# Designing a nanobody against a catfish CARD protein

Our target is a CARD domain-containing protein from the catfish group Siluroidei, and the sequence here may cover just one domain of it. The site is a largely helical surface, where the start of the chain meets helices from farther along and an adjoining loop.

Target sequence: METVRKNKVFLIDTLSADASIVLQHVQNDNIITRRDYNNLNQPNHTHEQIIIKLLDNVTNKGNDACHKFLQMLEKEELQEIFPQLKELFTPDHTSAERESRPAMAQATNQGKGD

Starting nanobody: QVQLQESGGGLVQAGGSLRLSCAASGTISDIFRMGWYRQAPGKEREFVATILLGGSTKYADSVKGRFTISRDNAKNTVYLQMNSLKPEDTAVYYCAVSESLPSKDYYWGQGTQVTVSS

Backbone model:
């Protein structure tokens, strides 16, 4: 659940493109109940509002729900609909430019080459 | 604040096997992604394998079928079982972890040398 909470902005930005498809998948994968689905699927809410509430619901359910949610995001179907999810499987050299910290980053993997 | 400790590198003959380990410690409760990269002298760092918190894996084409990535979430440790090693696998192997999705904060280990002699 920390992973979902720490990445909330990325997930909102990515999944708000189609909240309806996200809700269908989280229900089909038994991440949320039928009651949760009905409460989240409000026609007068924006997709962003729906995704925010979904993420709060999943986080509040605990680690098992968060793991199922992350496994759902790994599906090829979702990656086709939400191209930014493809980054989950391909380490990005942009992220790789960050150093370990505080892993003695102080004495670390930079100077290497040795 | 993550500390990474790699181990298991060394010298091995072609066709041999090695198992790399990387333990992550520090003030961290969830590590979303753990992975291995390598860099040979004079080459760019390249992706080897990754494993997500949910267990999904990805491999570079050059290592598929020979290398296996795994993780122990209780120990925050990632492993790379390397079989059928080739001289072309010679490189410094780096452990990398992320608490967030791939486009965010990524931590790197110091690297461990793997040398495969012909």
């Amino acid at each position: 659940m920390e992973t979902v909470r720490k990445n909330k902005v990325f997930l909102i930005d990515t999944l708000s493109a189609d909240a309806s498809i996200v809700l269908q998948h989280v229900q089909n994968d038994n991440i949320i109940t039928r009651r949760d689905y009905n409460n989240l699927n409000q026609p007068n809410h924006t997709h962003e509002q729906i995704i925010i509430k979904l993420l709060d619901n999943v986080t509040n359910k605990g680690n098992d729900a968060c793991h199922k949610f992350l496994q759902m995001l790994e599906k090829e179907e979702l990656q086709e609909i939400f191209p930014q999810l493809k980054e989950l499987f391909t380490p990005d050299h942009t992220s790789a430019e960050r150093e370990s910290r505080p892993a003695m980053a102080q004495a670390t993997n930079q100077g290497k080459g040795d | 604040q993550v500390q990474l400790q790699e181990s298991g590198g060394g010298l091995v003959q072609a066709g041999g096997s090695l198992r790399l380990s990387c333990a992550a410690s520090g003030t961290i409760s969830d590590i979303f992604r753990m992975g291995w990269y390598r860099q040979a002298p004079g080459k760019e760092r390249e992706f080897v394998a990754t494993i997500l918190l949910g267990g999904s894996t990805k491999y570079a084409d050059s290592v598929k079928g020979r290398f296996t990535i795994s993780r122990d979430n209780a120990k925050n440790t990632v492993y790379l079982q390397m079989n059928s090693l080739k001289p072309e696998d010679t490189a410094v192997y780096y452990c990398a972890v992320s608490e967030s999705l791939p486009s965010k904060d990524y931590y790197w280990g110091q690297g461990t040398q793997v040398t495969v002699s012909s």

Both chains are numbered sequentially, so the nanobody follows no antibody numbering scheme. All the structures and binding effects we discuss are computed, and none has been measured.

At the start, the binder's CDR1 lies by the target's first residues, CDR2 by H67, E74 and F89, and CDR3 by K6, N7 and F10. Parts of CDR3 and the framework also reach the target's C-terminal tail. We compare each variant with the best so far, which we call the working design.

## 1. D105E

We begin in CDR3 with D105E, which is predicted to leave binding about the same. The aspartate rests against the target's R98, out in the tail. Glutamate carries the same charge on a longer arm, but finds no stable partner, and the pose shifts. That tail contact seems to be worth little, and we stay with the starting design.

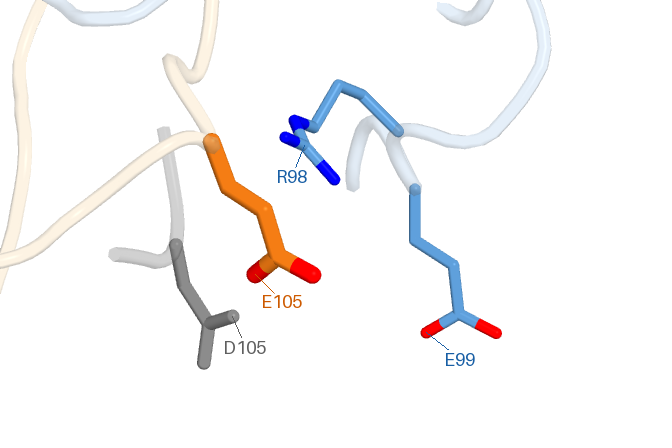
D105E near the target's R98 and E99, with the old side chain in gray, the new one in orange and target residues in blue. Throughout, dashed lines are the polar contacts of just the one model drawn; the text goes by what most predictions agree on, which may be fewer bonds.

## 2. F32S

F32S, in CDR1, is predicted to diminish binding. The phenylalanine lies against the target's T3, L70 and L88, while the serine variant cannot be placed reliably on the target. A small polar side chain probably leaves those leucines without their nonpolar cover. F32 stays.

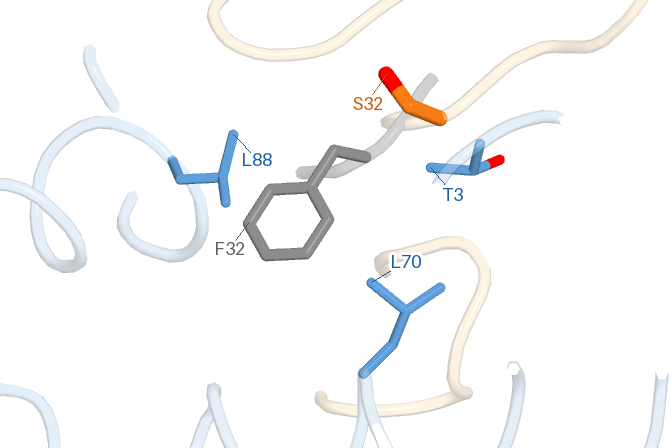
F32S beside the target's T3, L70 and L88.

## 3. S56N

In CDR2, S56N is computed to be favorable. Serine hydrogen-bonds to the target's E74 and nestles against E74 and F89. Asparagine keeps that packing and bonds to the backbone of E74, perhaps because its longer amide reaches a better-placed partner. Although the binder's D30 loses its bond to the backbone of target T3, this variant becomes the working design.

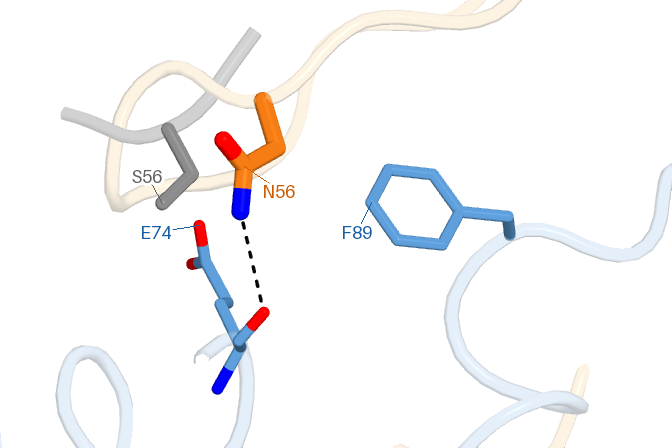
S56N with the target's E74 and F89.

## 4. L52F/G54A/L101G

The combination L52F/G54A/L101G is predicted to bind far more weakly, and no dependable pose emerges. In the working design, CDR2's L52 sits on the target's E74, L88 and F89, and the backbone of G54 bonds to E74. CDR3's L101 fills a mostly greasy patch around the target's F10, L11, L70 and L88. Stripping away that side chain could be costly, but so could crowding CDR2, and we cannot separate the effects. We keep none of these changes.

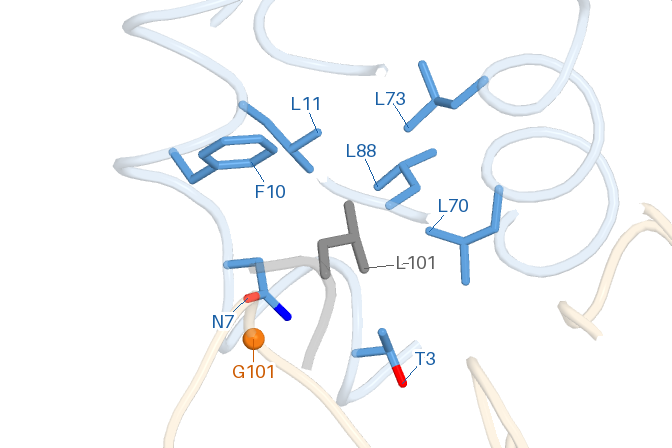
L101G, laid onto the earlier pose, among the target's N7, F10, L11, L70 and L88.

## 5. P102A

P102A, in CDR3, is predicted to boost binding. Proline and alanine both touch the target's F10, so the difference appears elsewhere. The binder's S29 gains a hydrogen bond to target K6, and the backbones of its E99 and S103 bond to target N7 and E87, while Y107 and W108 release S100 in the target's tail. Removing the proline ring may let the loop settle more comfortably. We carry P102A forward.

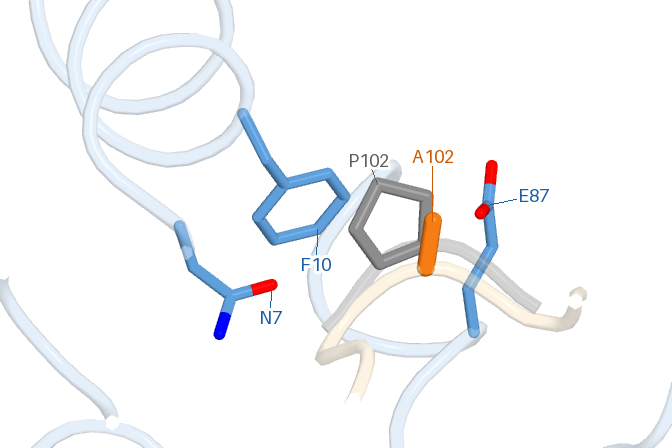
P102A near the target's N7, F10 and E87.

## 6. G54L

With G54L, the nanobody is predicted to bind much more weakly. The backbone of this CDR2 glycine hydrogen-bonds to the target's Q71 and E74, and with leucine there is no credible pose. Glycine allows close approach and unusual backbone angles, and a bulky side chain plausibly interferes with one or both. We retain G54.

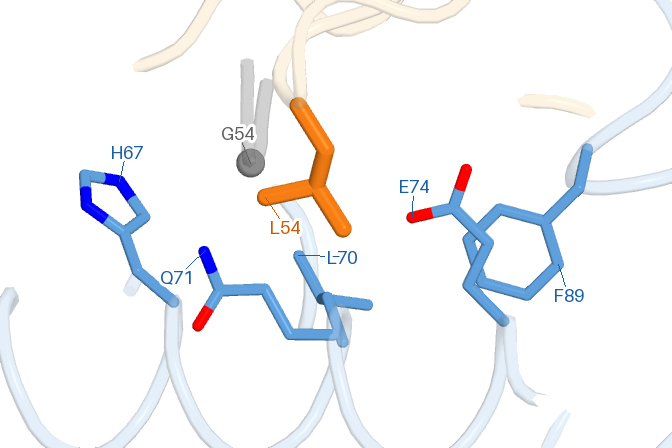
G54L beside the target's H67, Q71 and E74.

## 7. L52V/G54H/Y106K

L52V/G54H/Y106K is computed to be strongly unfavorable, with no trustworthy placement on the target. Valine shortens the CDR2 side chain that meets the target's L88 and F89, histidine adds bulk at position 54, and lysine replaces a CDR3 ring resting on target P91. Losing the glycine might be enough, given the previous variant, but the individual costs are unknown. The working design stands.

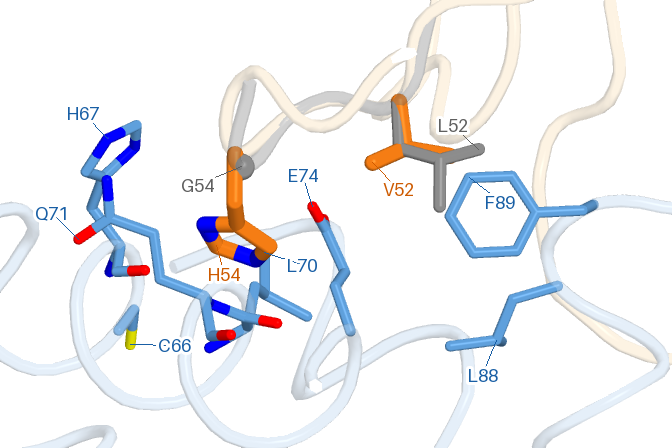
G54H and L52V, laid onto the earlier pose, near the target's Q71, E74, L88 and F89.

## 8. S29V/K104Y/Y106E

Together, S29V/K104Y/Y106E are predicted to diminish binding sharply. In CDR1, position 29 trades its hydrogen bond with target K6 for packing against E2. In CDR3, position 104 only grazes the target before and after, and glutamate at 106 loses the tyrosine's contact with target P91.

The pose moves, bringing the binder's F32 onto target L70 and its F47 onto T90. However, the binder's R33 loses its hold on target E87 and L88, and its E99 no longer bonds to N7. These losses may outweigh the new packing, though no single change can be blamed. We set the variant aside.

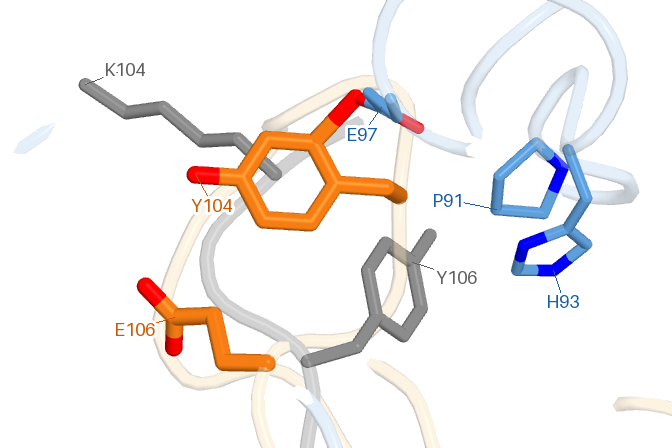
Y106E and K104Y near the target's P91, H93 and E97, with the old binder laid onto the new pose.

## 9. L101I

L101I, in CDR3, is computed to be unfavorable. Isoleucine keeps the backbone bond to the target's N7 and still meets N7 and F10, but it loses L11 and L88 and touches T3 instead. The binder shifts, breaking the salt bridge from its E99 to target K6. Since the two side chains are isomers, shape is the likely issue: branching nearer the backbone seems to limit the reach into this patch. Leucine remains.

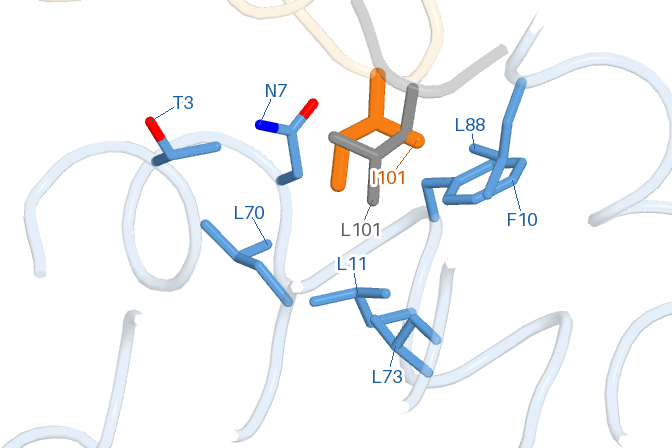
L101I among the target's T3, N7, F10, L11 and L88.

## 10. D30I

Back in CDR1, D30I is predicted to boost binding greatly. By now the aspartate only brushes the target's T3. Isoleucine lies against T3, C66, H67 and L70, and its backbone hydrogen-bonds to T3. The pose adjusts, moving the binder's F32 off T3 and onto L70 and E74.

The likely lesson is that a charged residue was sitting beside a surface better suited to a nonpolar one. The gain comes despite lost hydrogen bonds from the binder's S29 and R33, and this is our new working design.

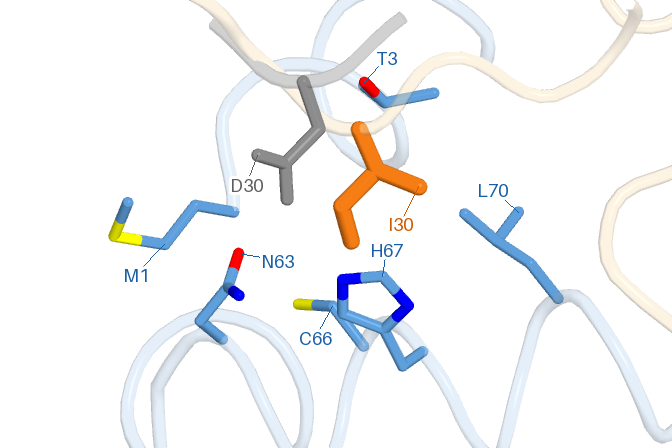
D30I with the target's T3, N63, C66, H67 and L70.

## 11. S100Y/K104R/Y107D

The CDR3 variant S100Y/K104R/Y107D is predicted to bind more tightly. Serine 100 hardly reaches the target's N7, whereas tyrosine leans on K6. Lysine 104 has no lasting partner, but arginine bonds to the backbones of target E87 and T90 and lies against D92. Aspartate at 107 gives up the tyrosine's contacts with R101 in the target's tail.

Arginine's broad guanidinium group is well suited to bridging backbone carbonyls, which may help, but we cannot assign the credit to one change. All three go forward.

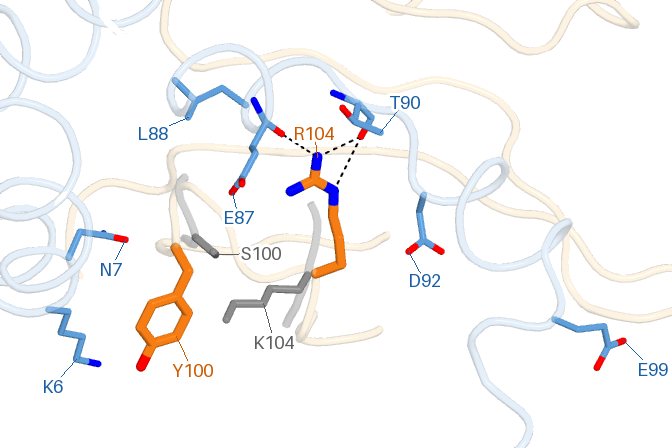
K104R and S100Y near the target's K6, E87, T90 and D92.

## 12. L52Y

L52Y, in CDR2, is predicted to diminish binding. Tyrosine still meets the target's L88 and F89 and adds a hydrogen bond to the L88 backbone, but loses leucine's contact with E74. As the pose shifts, the binder's F32 leaves L70 and E74 for F89, and its N56 comes off F89. The larger ring apparently disturbs more than its new bond repays, so we keep leucine.

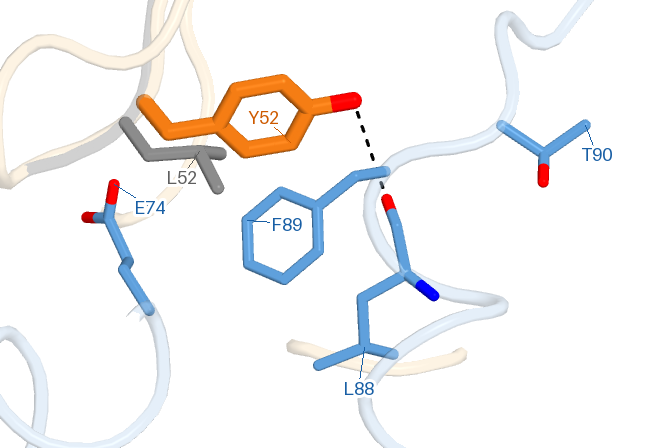
L52Y beside the target's E74, L88, F89 and T90.

## 13. G55M

G55M is computed to be roughly neutral. Both glycine and methionine only skim the target's E74, although the pose moves and framework residue Y37 loses touch with target D92. Unlike its neighbor G54, this CDR2 position seems to have room for a side chain, with little there to grip. The working design is unchanged.

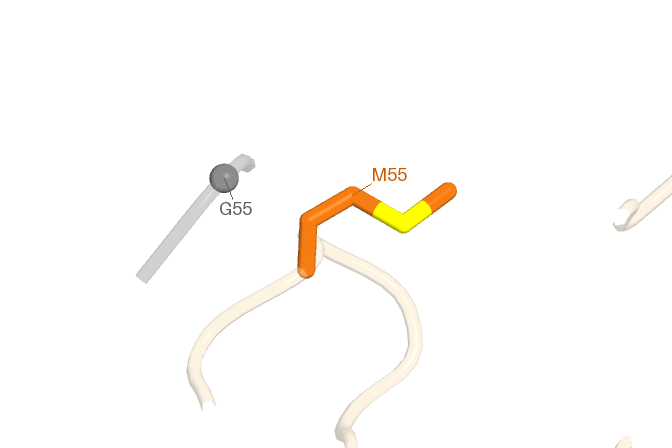
G55M, with no target residue close enough to be drawn.

## 14. L52E

For L52E, the nanobody is predicted to bind far more weakly, and it has no well-defined pose. The change puts a negative charge where leucine meets the target's nonpolar L88 and F89 and acidic E74. Burying that charge and placing it near another are both plausible penalties. L52 stays.

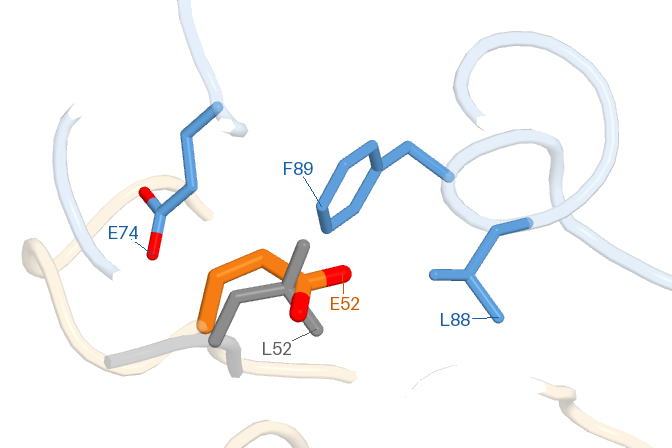
L52E near the target's E74, L88 and F89.

## 15. Y100L

Y100L, in CDR3, is predicted to make little difference to binding. The tyrosine's packing against target K6 gives way to glancing contact with K6 and N7. This suggests the ring is dispensable and may not be what helped in variant 11. With nothing gained, we keep Y100.

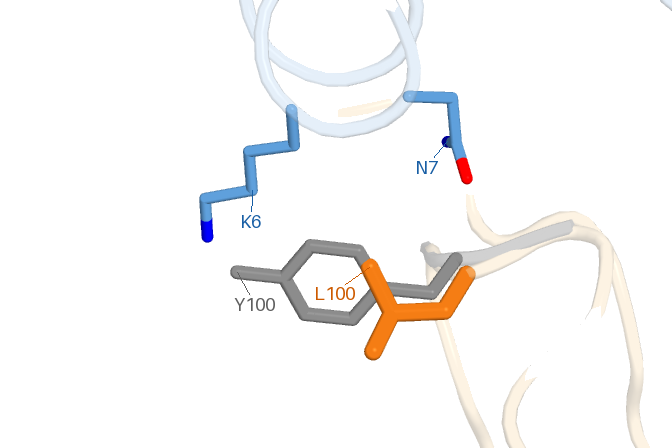
Y100L beside the target's K6 and N7.

## 16. L101T

L101T is computed to be highly unfavorable. The CDR3 leucine now contacts the target's N7, F10, L11, L70, L73 and L88, while the threonine variant yields no reliable pose. Threonine branches near the backbone like isoleucine, and is also shorter and polar, which would explain its larger predicted cost. We hold on to L101.

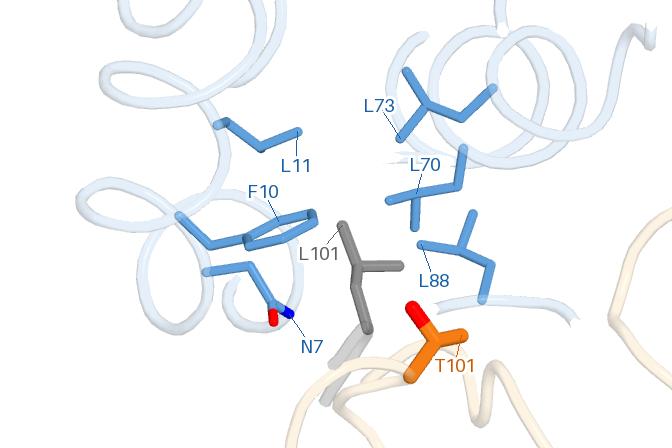
L101T, laid onto the earlier pose, among the target's F10, L11, L70, L73 and L88.

## 17. L52I/G55Y/L101S

L52I/G55Y/L101S is predicted to diminish binding severely, leaving no convincing pose. Isoleucine reshapes the contact with the target's L88 and F89, tyrosine adds bulk at the edge of CDR2, and serine puts a small hydroxyl group into the greasy patch. The threonine result makes L101S a natural suspect, though this variant does not isolate it. None of the changes is kept.

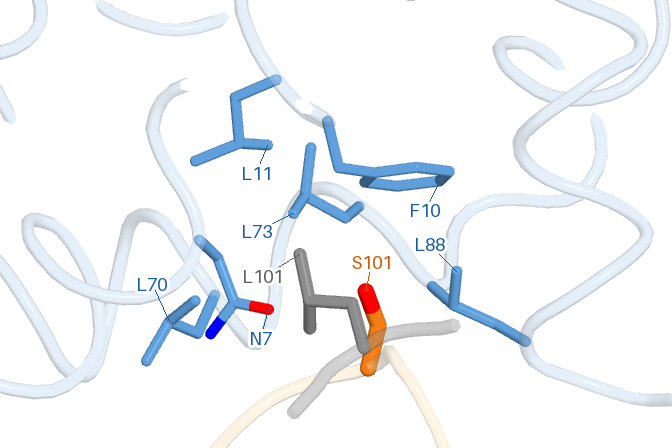
L101S, laid onto the earlier pose, among the target's F10, L11, L70, L73 and L88.

## 18. R33P

R33P, in CDR1, is computed to be very unfavorable. Arginine hydrogen-bonds to the backbone of the target's L88, and with proline the complex cannot be modelled with confidence. Proline removes that bond and constrains the backbone right beside the binder's F32, and either effect could matter. R33 remains.

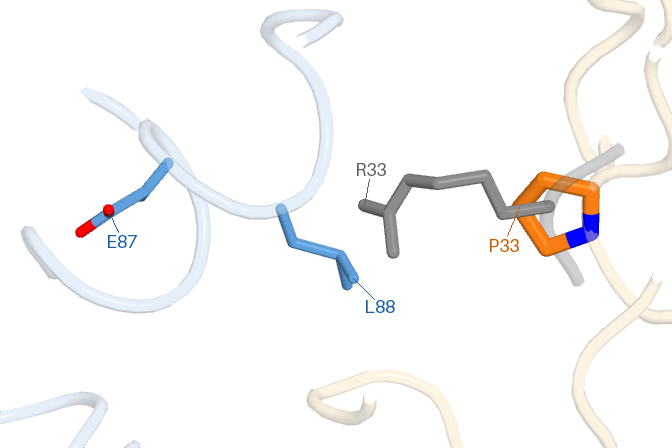
R33P near the target's E87 and L88.

## The resulting design and what the target wants

The best design overall is variant 11, which carries D30I/S56N/S100Y/P102A/K104R/Y107D. It is predicted to bind much more tightly than the starting nanobody, with a confidently modelled interface.

Final sequence: QVQLQESGGGLVQAGGSLRLSCAASGTISIIFRMGWYRQAPGKEREFVATILLGGNTKYADSVKGRFTISRDNAKNTVYLQMNSLKPEDTAVYYCAVSEYLASRDYDWGQGTQVTVSS

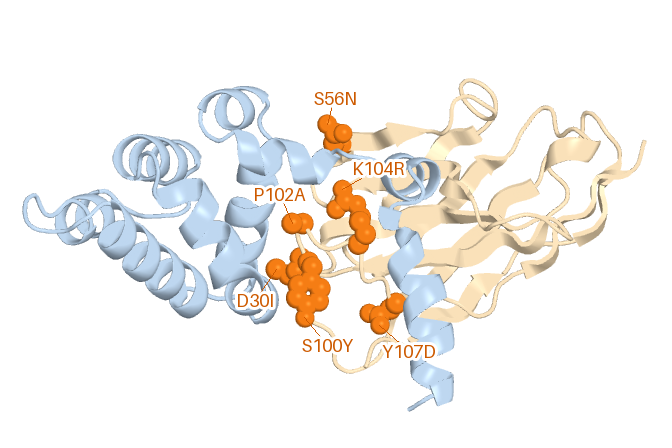
The whole final complex, with the target in pale blue, the binder in pale orange and side chains that differ from the start as orange spheres.

The predictions favor a nonpolar center with well-matched shapes. Binder position 101 prefers leucine, reaching the target's F10, L11, L70, L73 and L88. Isoleucine at 30 covers target T3, C66, H67 and L70, phenylalanine at 32 spans L70 and L88, and leucine at 52 fits against L88 and F89.

Around that center, the predictions favor glycine at binder position 54, close to target E74, asparagine at 56 beside F89, and alanine over proline at 102. The binder's R33 and R104 bond to the target's backbone between E87 and T90, and its E99 pairs with target K6, although R104 arrives only with other changes and E99 is never varied. Binder positions 55, 100 and 105 tolerate the substitutions made there alone, and contacts with the target's distant tail appear expendable.

What the predictions advise against in the binder is a small polar residue at 32 or 101, branching near the backbone at 101, a negative charge or a large ring at 52, bulk at 54, and proline at 33.